# Designing a minibinder for a bacterial four helix bundle protein

The target is a four helix bundle protein from bacteria.

Target sequence: MQKFDLEDRTTEFAKRVIRLCKAVPKNSMNNRLIGQVVGSAGSVGANYREANDSLGKKDFVHRLKISRKESKEAIHWLELIAEANPELKTRMNDLFNEAKELRNILSAIIKKVEK

Starting binder sequence: ESEEEAFKRFIEAQLEMLRRLYRAIRKMLVRDPNLFSDETLEELWRLLEEFEDLVKELVKSGNGGDEELRRRIIEIAVKIRRILYAVVSEAERQ

In silico complex, binder last:
Amino acid sequence: MQKFDLEDRTTEFAKRVIRLCKAVPKNSMNNRLIGQVVGSAGSVGANYREANDSLGKKDFVHRLKISRKESKEAIHWLELIAEANPELKTRMNDLFNEAKELRNILSAIIKKVEK
Amino acid sequence: ESEEEAFKRFIEAQLEMLRRLYRAIRKMLVRDPNLFSDETLEELWRLLEEFEDLVKELVKSGNGGDEELRRRIIEIAVKIRRILYAVVSEAERQ
Repeated sequence: MQKFDLEDRTTEFAKRVIRLCKAVPKNSMNNRLIGQVVGSAGSVGANYREANDSLGKKDFVHRLKISRKESKEAIHWLELIAEANPELKTRMNDLFNEAKELRNILSAIIKKVEK
Repeated sequence: ESEEEAFKRFIEAQLEMLRRLYRAIRKMLVRDPNLFSDETLEELWRLLEEFEDLVKELVKSGNGGDEELRRRIIEIAVKIRRILYAVVSEAERQ
């Protein structure tokens, strides 16, 4: 699979989360979970794009850490959606793995830039 | 073109160059964080900071600014680009 630009890749991740959320049954519990995961997934790319607009090492690292935090939150909400909707669990595997990969990519960049 | 307009255009060009250099380094880091040795990356950050500081100093001095500052700014940008080219060239030979 050919590697995308990370801006594009984080946007695609958020789109995949939105498509998953369209398949989640609508009830009060799921509606809360959907709101949380859409917010977190969108924020990964938004903060990464802010990091790319930064000047200097310090602001870049700060924004990357926020993006990584949002990826960790997205993982959490995906786990809760899977618990609440076990019939979706298999469908969510690739998306869950992508969220973890984004977290790991951001962590590797942060570690390299910080020292 | 007036001297004031030429000076302003020069400053804007240097700020745009700074943004492009940061973006290039970030794209390379995303592709492979290990593309840069720690020493090379540290040197690049230092050079970029010096570049920015010299541009700020030139703005403060105004249109009658030191020709030496303009030369140093250009030389640092060239040095950063040479380092990036060397990194890409070494990776392509692997």

All the structures and binding effects described here are computer predictions, and none is a laboratory measurement.

## Contacts around target Leu55 and Lys112

What happens with R19L, when the binder's Arg19, which grazes target Leu55 from helix 1, becomes leucine? Predicted binding is reduced, and the starting design remains the incumbent, the best design so far. The variant cannot be placed reliably on the target. Leucine might seem a natural partner for Leu55, but arginine's reach or charge may matter more.

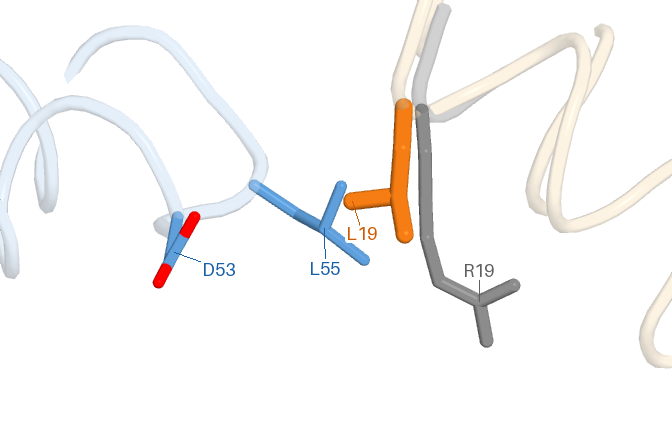
R19L near target Asp53 and Leu55, with the old side chain in gray, the new one in orange and target residues in blue. Dashes in these pictures mark polar contacts in a single prediction; the text follows the consensus of the predictions, so the two can differ.

Asp38, on the binder's helix 2, forms a salt bridge with target Lys112, so what does the longer acid of D38E do? The predicted effect is negative. No dependable binding arrangement emerges. Since the charge is preserved, the position of the carboxylate is probably important.

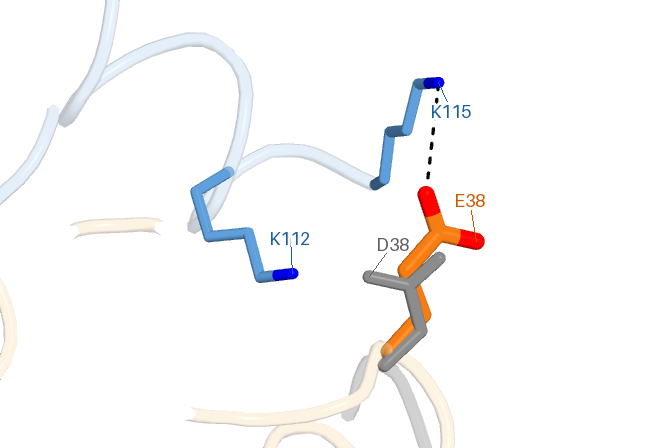
D38E beside target Lys112 and Lys115.

How does Y22T fare, putting threonine on helix 1 where Tyr22 lies against target Leu55 and Gly56? Predicted affinity is much lower. The complex becomes uncertain, plausibly because a short, branched side chain cannot cover this target loop as the tyrosine does.

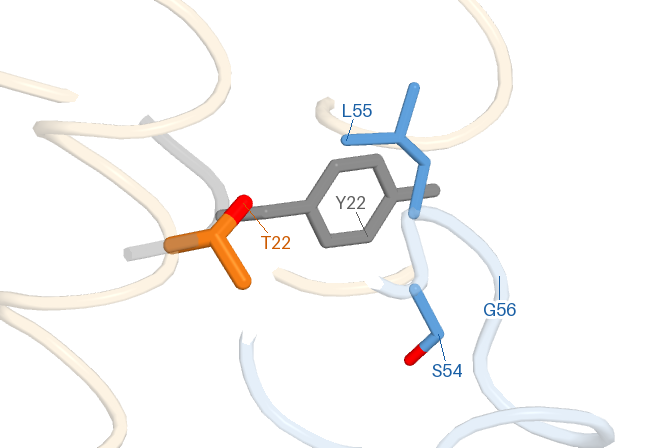
Y22T with target Ser54, Leu55 and Gly56.

What if D38N replaces the aspartate paired with target Lys112 by a neutral amide of similar size? The modelled interface deteriorates. Asn38 hydrogen-bonds to Lys112, and binder Arg26 gains a hydrogen bond to the backbone of target Ala51, but these apparently do not repay the lost salt bridge.

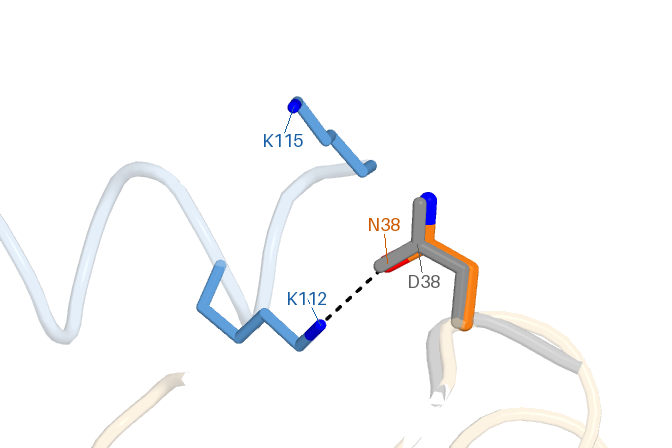
D38N next to target Lys112 and Lys115.

The binder's Leu29, on helix 1, lightly brushes target Phe60, Ile109, Lys112 and Val113. What comes of L29K? This variant is expected to be a far weaker binder. Its placement is unreliable, and a likely cause is that leucine suits this mostly hydrophobic patch, whereas lysine brings a positive charge close to Lys112.

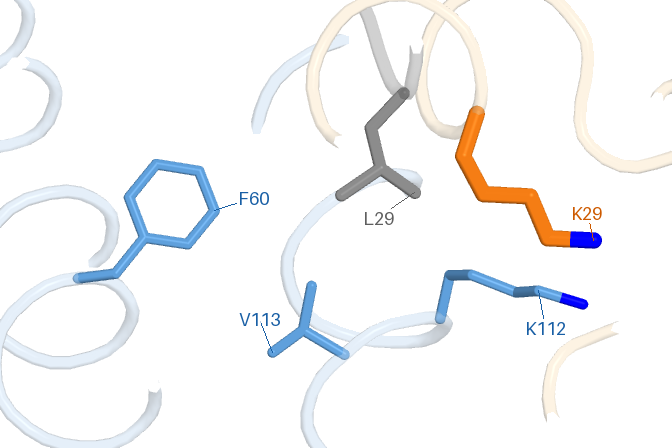
L29K, laid onto the earlier design's pose, with target Phe60, Lys112 and Val113.

In the loop after binder helix 1, Ser37 makes only glancing contact with target Lys112. How does S37V turn out? Predicted binding is reduced. Valine touches Lys112 just as lightly, so the contacts do not explain the loss.

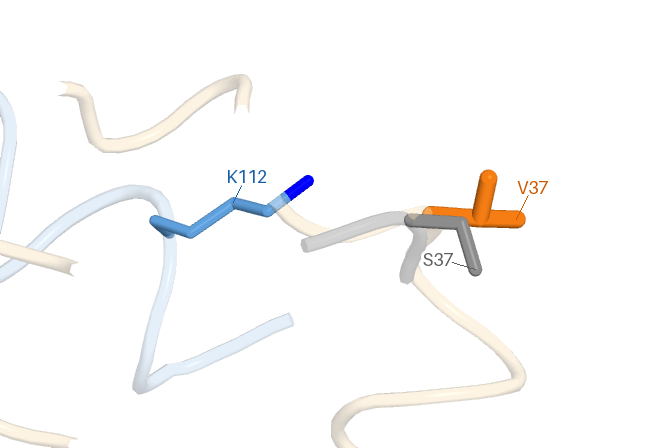
S37V near target Lys112.

Leu41 on binder helix 2 rests against target Lys112, so what follows when L41W enlarges it? The predicted effect is strongly negative, and the starting design is still the incumbent. No trustworthy complex is found. Leucine can lie along the hydrocarbon stem of a lysine, where a bulky indole may not fit.

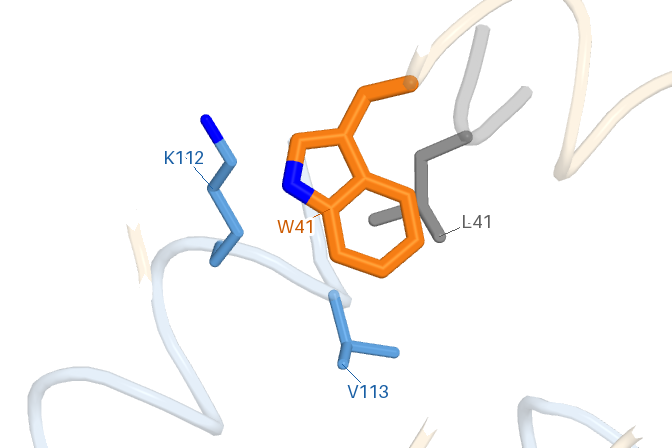
L41W with target Lys112 and Val113.

## The binder surface facing target Phe60 and the nearby loop

Arg26, on binder helix 1, hydrogen-bonds to the backbone of target Asn52 and Ser54 and leans on Asn52 and Phe60. What does R26M do? The modelled interface improves greatly, and this variant becomes the incumbent. Met26 gives up those hydrogen bonds and nestles among target Tyr48, Ala51, Asn52, Phe60 and Leu64. Elsewhere, binder Leu15 meets target Leu55, while Tyr22 gains contact with Ser54 and a hydrogen bond to the Lys57 backbone. This largely nonpolar site probably prefers an uncharged occupant, since burying arginine's charge is costly.

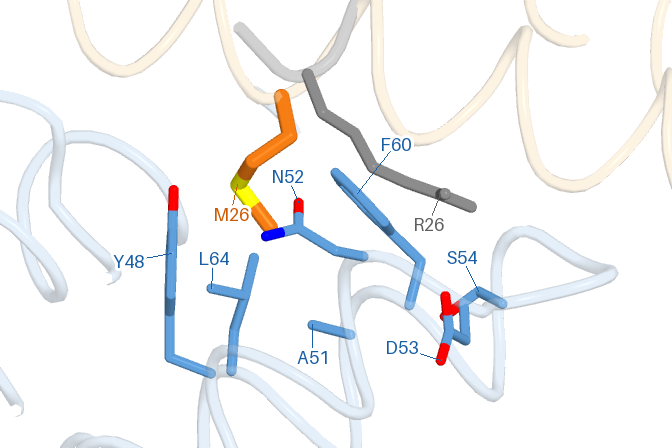
R26M among target Tyr48, Ala51, Asn52, Asp53, Ser54, Phe60 and Leu64.

With Met26 carried forward, what about E52D, which shortens a glutamate on binder helix 2 that only skims target Leu55 and Gly56? Predicted affinity falls sharply. The binder has no well-defined position on the target. Such faint contacts hardly explain this, although aspartate's poorer tendency to form helices could contribute.

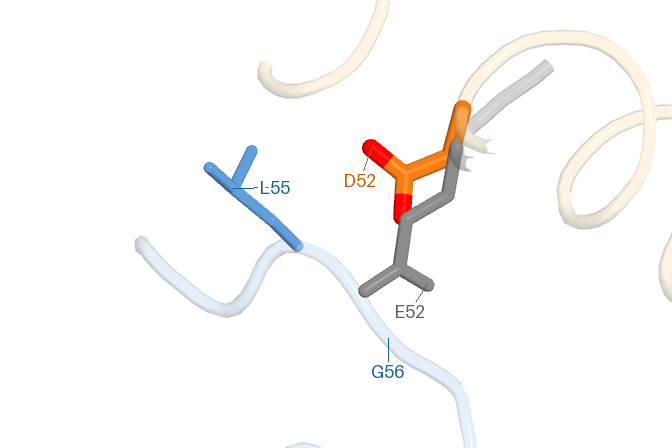
E52D near target Leu55 and Gly56.

In the incumbent, Leu29 sits against target Phe60, Ile109 and Val113. How does its isomer perform in L29I? Predicted binding is greatly reduced, and the prediction settles on no clear complex. Isoleucine is just as hydrophobic but branches nearer the backbone, which suggests that this patch selects for shape too.

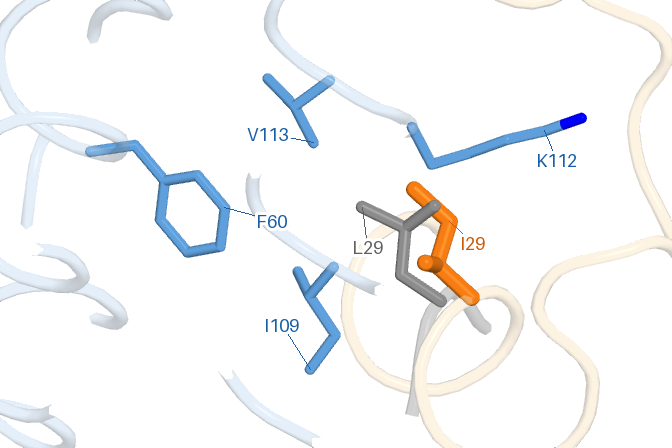
L29I with target Phe60, Ile109, Lys112 and Val113.

Binder Arg19 now contacts target Asp53 as well as Leu55. What is the effect of R19K, which keeps the positive charge? The modelled interface deteriorates markedly. Lys19 retains Leu55 but not Asp53, and binder Met26 and Leu29 lose touch with target Asn52 and Val113, respectively. With leucine also unfavorable here, arginine's long reach and broad guanidinium group seem to count for more than charge alone.

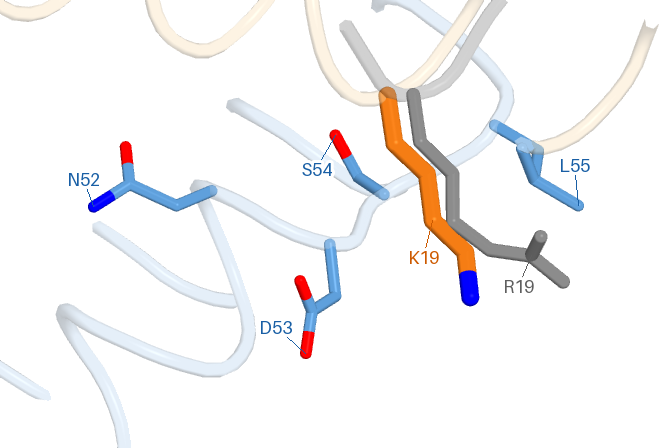
R19K beside target Asn52, Asp53, Ser54 and Leu55.

And if L29N turns the leucine against target Phe60, Ile109 and Val113 into asparagine? A much weaker binder is expected. There is no reliable picture of the complex. Asparagine branches where leucine does but is polar, so the position appears to need leucine's shape and its hydrophobicity together.

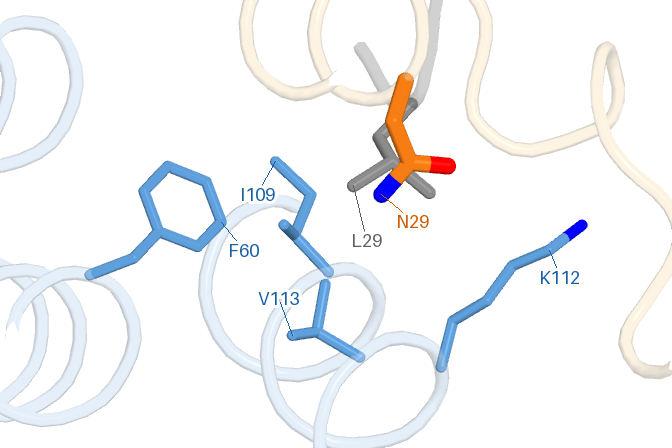
L29N with target Phe60, Ile109, Lys112 and Val113.

The incumbent's Tyr22 covers target Ser54, Leu55, Gly56, Lys57 and Phe60, and hydrogen-bonds to the Lys57 backbone. Where does Y22K lead? The predicted effect is large and negative. Lys22 holds only Ser54, through contact and a hydrogen bond to its backbone. Binder Leu15 and Arg19 lose target Leu55, and Met26 loses Ala51. A slender, flexible chain seems unable to support the loop as tyrosine does.

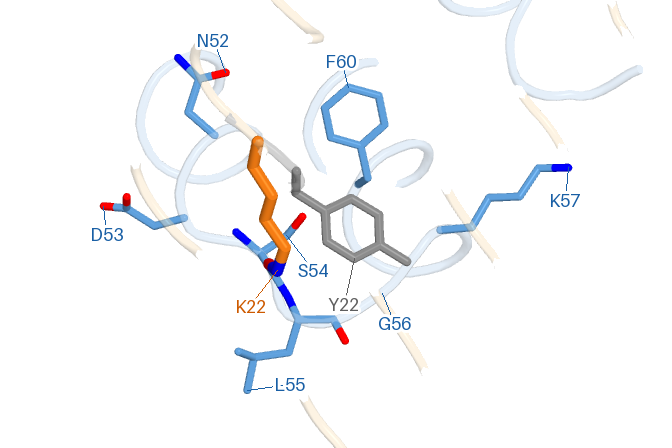
Y22K with target Asn52 through Lys57 and Phe60.

What about Y22F, which keeps the ring against that same loop and removes only the hydroxyl? Predicted affinity is far lower, so the Met26 design stays the incumbent. The variant's binding position is uncertain. The hydroxyl may supply the hydrogen bond to target Lys57, and the threonine, lysine and phenylalanine results together suggest that both ring and hydroxyl matter.

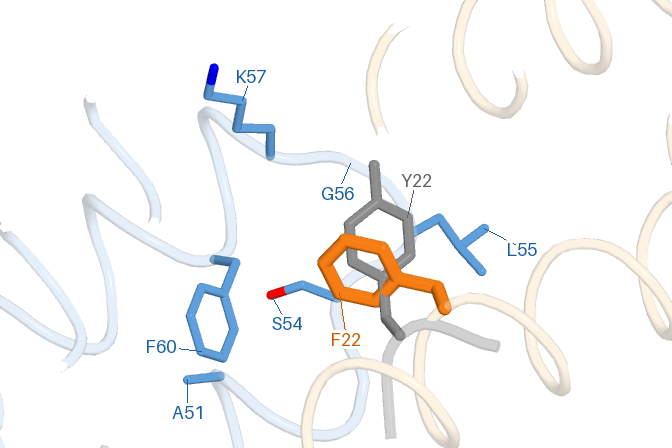
Y22F with target Ala51, Ser54 through Lys57, and Phe60.

## The target's C-terminal end and the region around Asn52

In the Met26 design, binder Asp38 forms salt bridges with both target Lys112 and Lys115. How does D38E behave in this setting? Predicted binding drops steeply. Glu38 lies against Lys115 and keeps that bridge, but loses the one to Lys112. Binder Leu29 trades target Phe60 and Val113 for Lys112, and Tyr22 loses Ser54. The longer acid may shift the binder, drawing it off the hydrophobic patch.

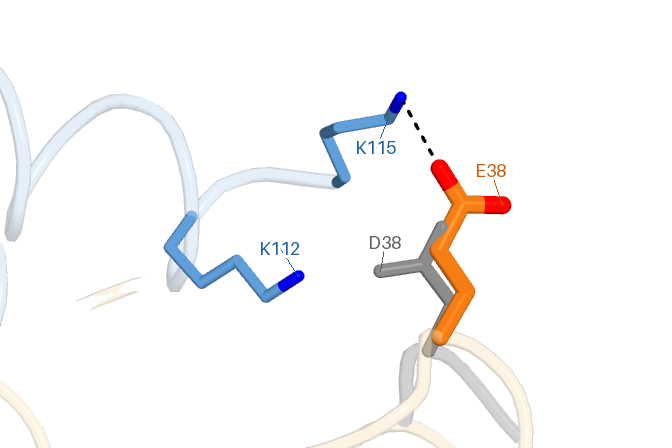
D38E in the Met26 design, beside target Lys112 and Lys115.

Arg23, on binder helix 1, makes salt bridges with target Glu7 and Asp53 and touches Asn52. What does R23F bring? The modelled interface deteriorates severely. No credible docking remains, probably because phenylalanine offers these acidic residues no countercharge.

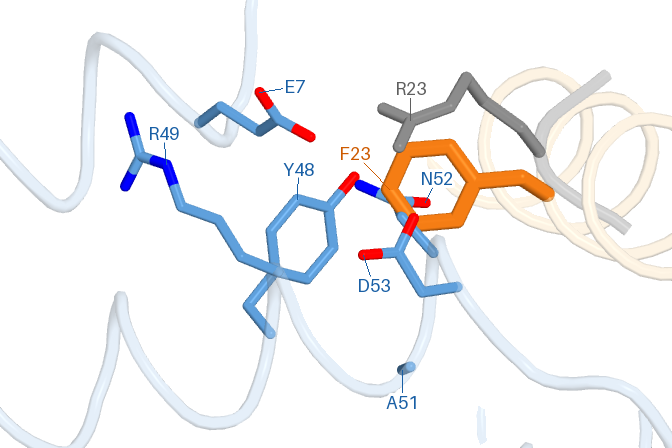
R23F, laid onto the earlier design's pose, with target Glu7, Tyr48, Arg49, Ala51, Asn52 and Asp53.

What happens when P33S replaces the binder's loop proline, which presses against target Ala108 and Lys112? The variant is expected to bind much more weakly and is set aside. Its orientation on the target is unresolved. Proline offers a nonpolar ring and restrains the backbone, and serine may cost both the contact and the loop's shape.

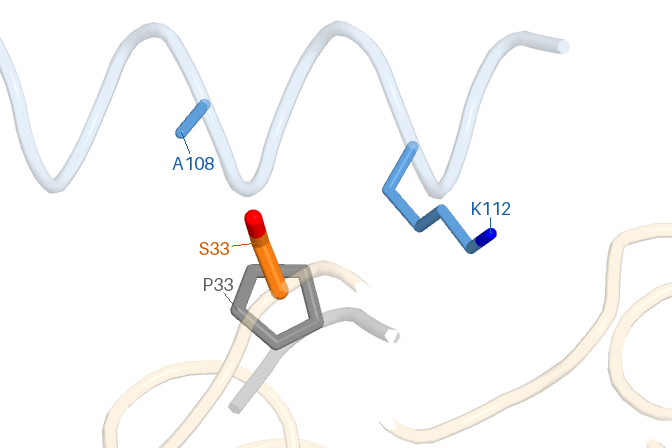
P33S near target Ala108 and Lys112.

Binder Met26 lies among target Tyr48, Ala51, Asn52, Phe60 and Leu64. How does M26Y compare? Predicted affinity is much higher, and this variant becomes the incumbent. Tyr26 rests on Asn52 and Phe60 and hydrogen-bonds to Ser54, as well as to the backbone of Ser54 and Gly56. Binder Leu15 loses target Leu55, and Tyr22 loses its Ser54 contact and its hydrogen bond to Lys57. Tyrosine seems to unite methionine's uncharged packing with the kind of loop hydrogen bonding that arginine provided.

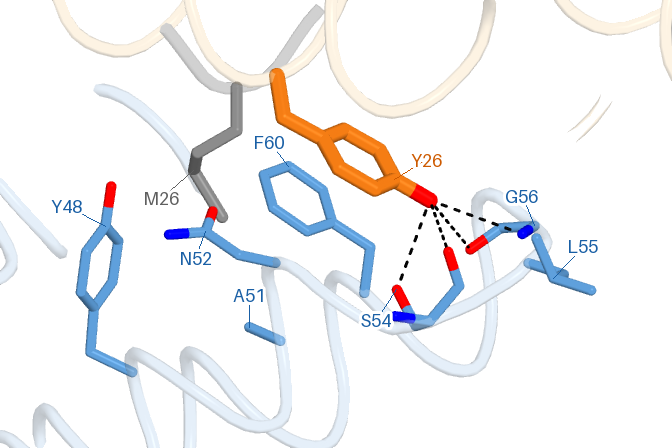
M26Y among target Tyr48, Ala51, Asn52, Ser54, Leu55, Gly56 and Phe60.

## The interface as a whole

The best design overall differs from the start only by R26Y, reached by way of methionine. Its predicted binding is greatly improved, and its interface is modelled with confidence.

Final binder sequence: ESEEEAFKRFIEAQLEMLRRLYRAIYKMLVRDPNLFSDETLEELWRLLEEFEDLVKELVKSGNGGDEELRRRIIEIAVKIRRILYAVVSEAERQ

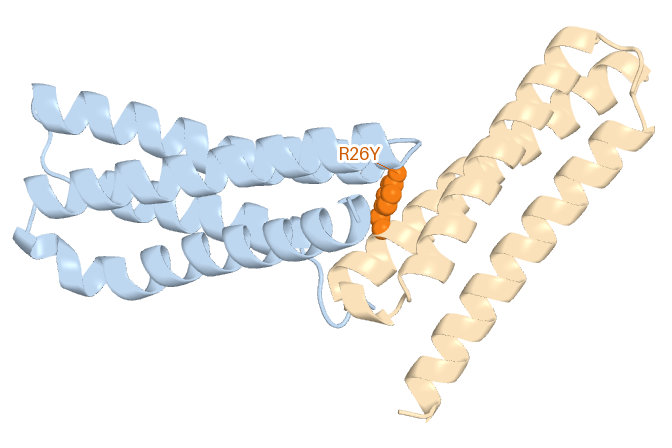
The whole final complex, with the target in pale blue, the binder in pale orange and the side chain that differs from the start as orange spheres.

What, then, does this target want? Around its Phe60 and the Ser54 to Gly56 loop, the predictions favor an uncharged residue at binder position 26, with tyrosine the best of those tried because it can apparently both pack and hydrogen-bond. They also favor tyrosine at 22, against target Leu55 and Gly56, and arginines at 19 and 23, facing Leu55 and Asp53, respectively.

Toward the target's C-terminal end, they favor binder Leu29 against Val113, Pro33 against Ala108, Ile109 and Lys112, Leu41 along Lys112, and the short acid Asp38 pairing with Lys112 and Lys115. Binder Val30, Phe36 and Trp45 add hydrophobic contacts or, for Phe36, a backbone hydrogen bond, but no trial tests them.

The predictions disfavor polar residues at binder position 29, extra bulk at 41, and the loss of proline at 33 or of charge at 23 and 38. They also warn against assuming that a similar side chain will do, as R19K, Y22F, L29I and D38E all lower predicted binding. Even Ser37 and Glu52, which scarcely meet the target, are preferred over the replacements tried.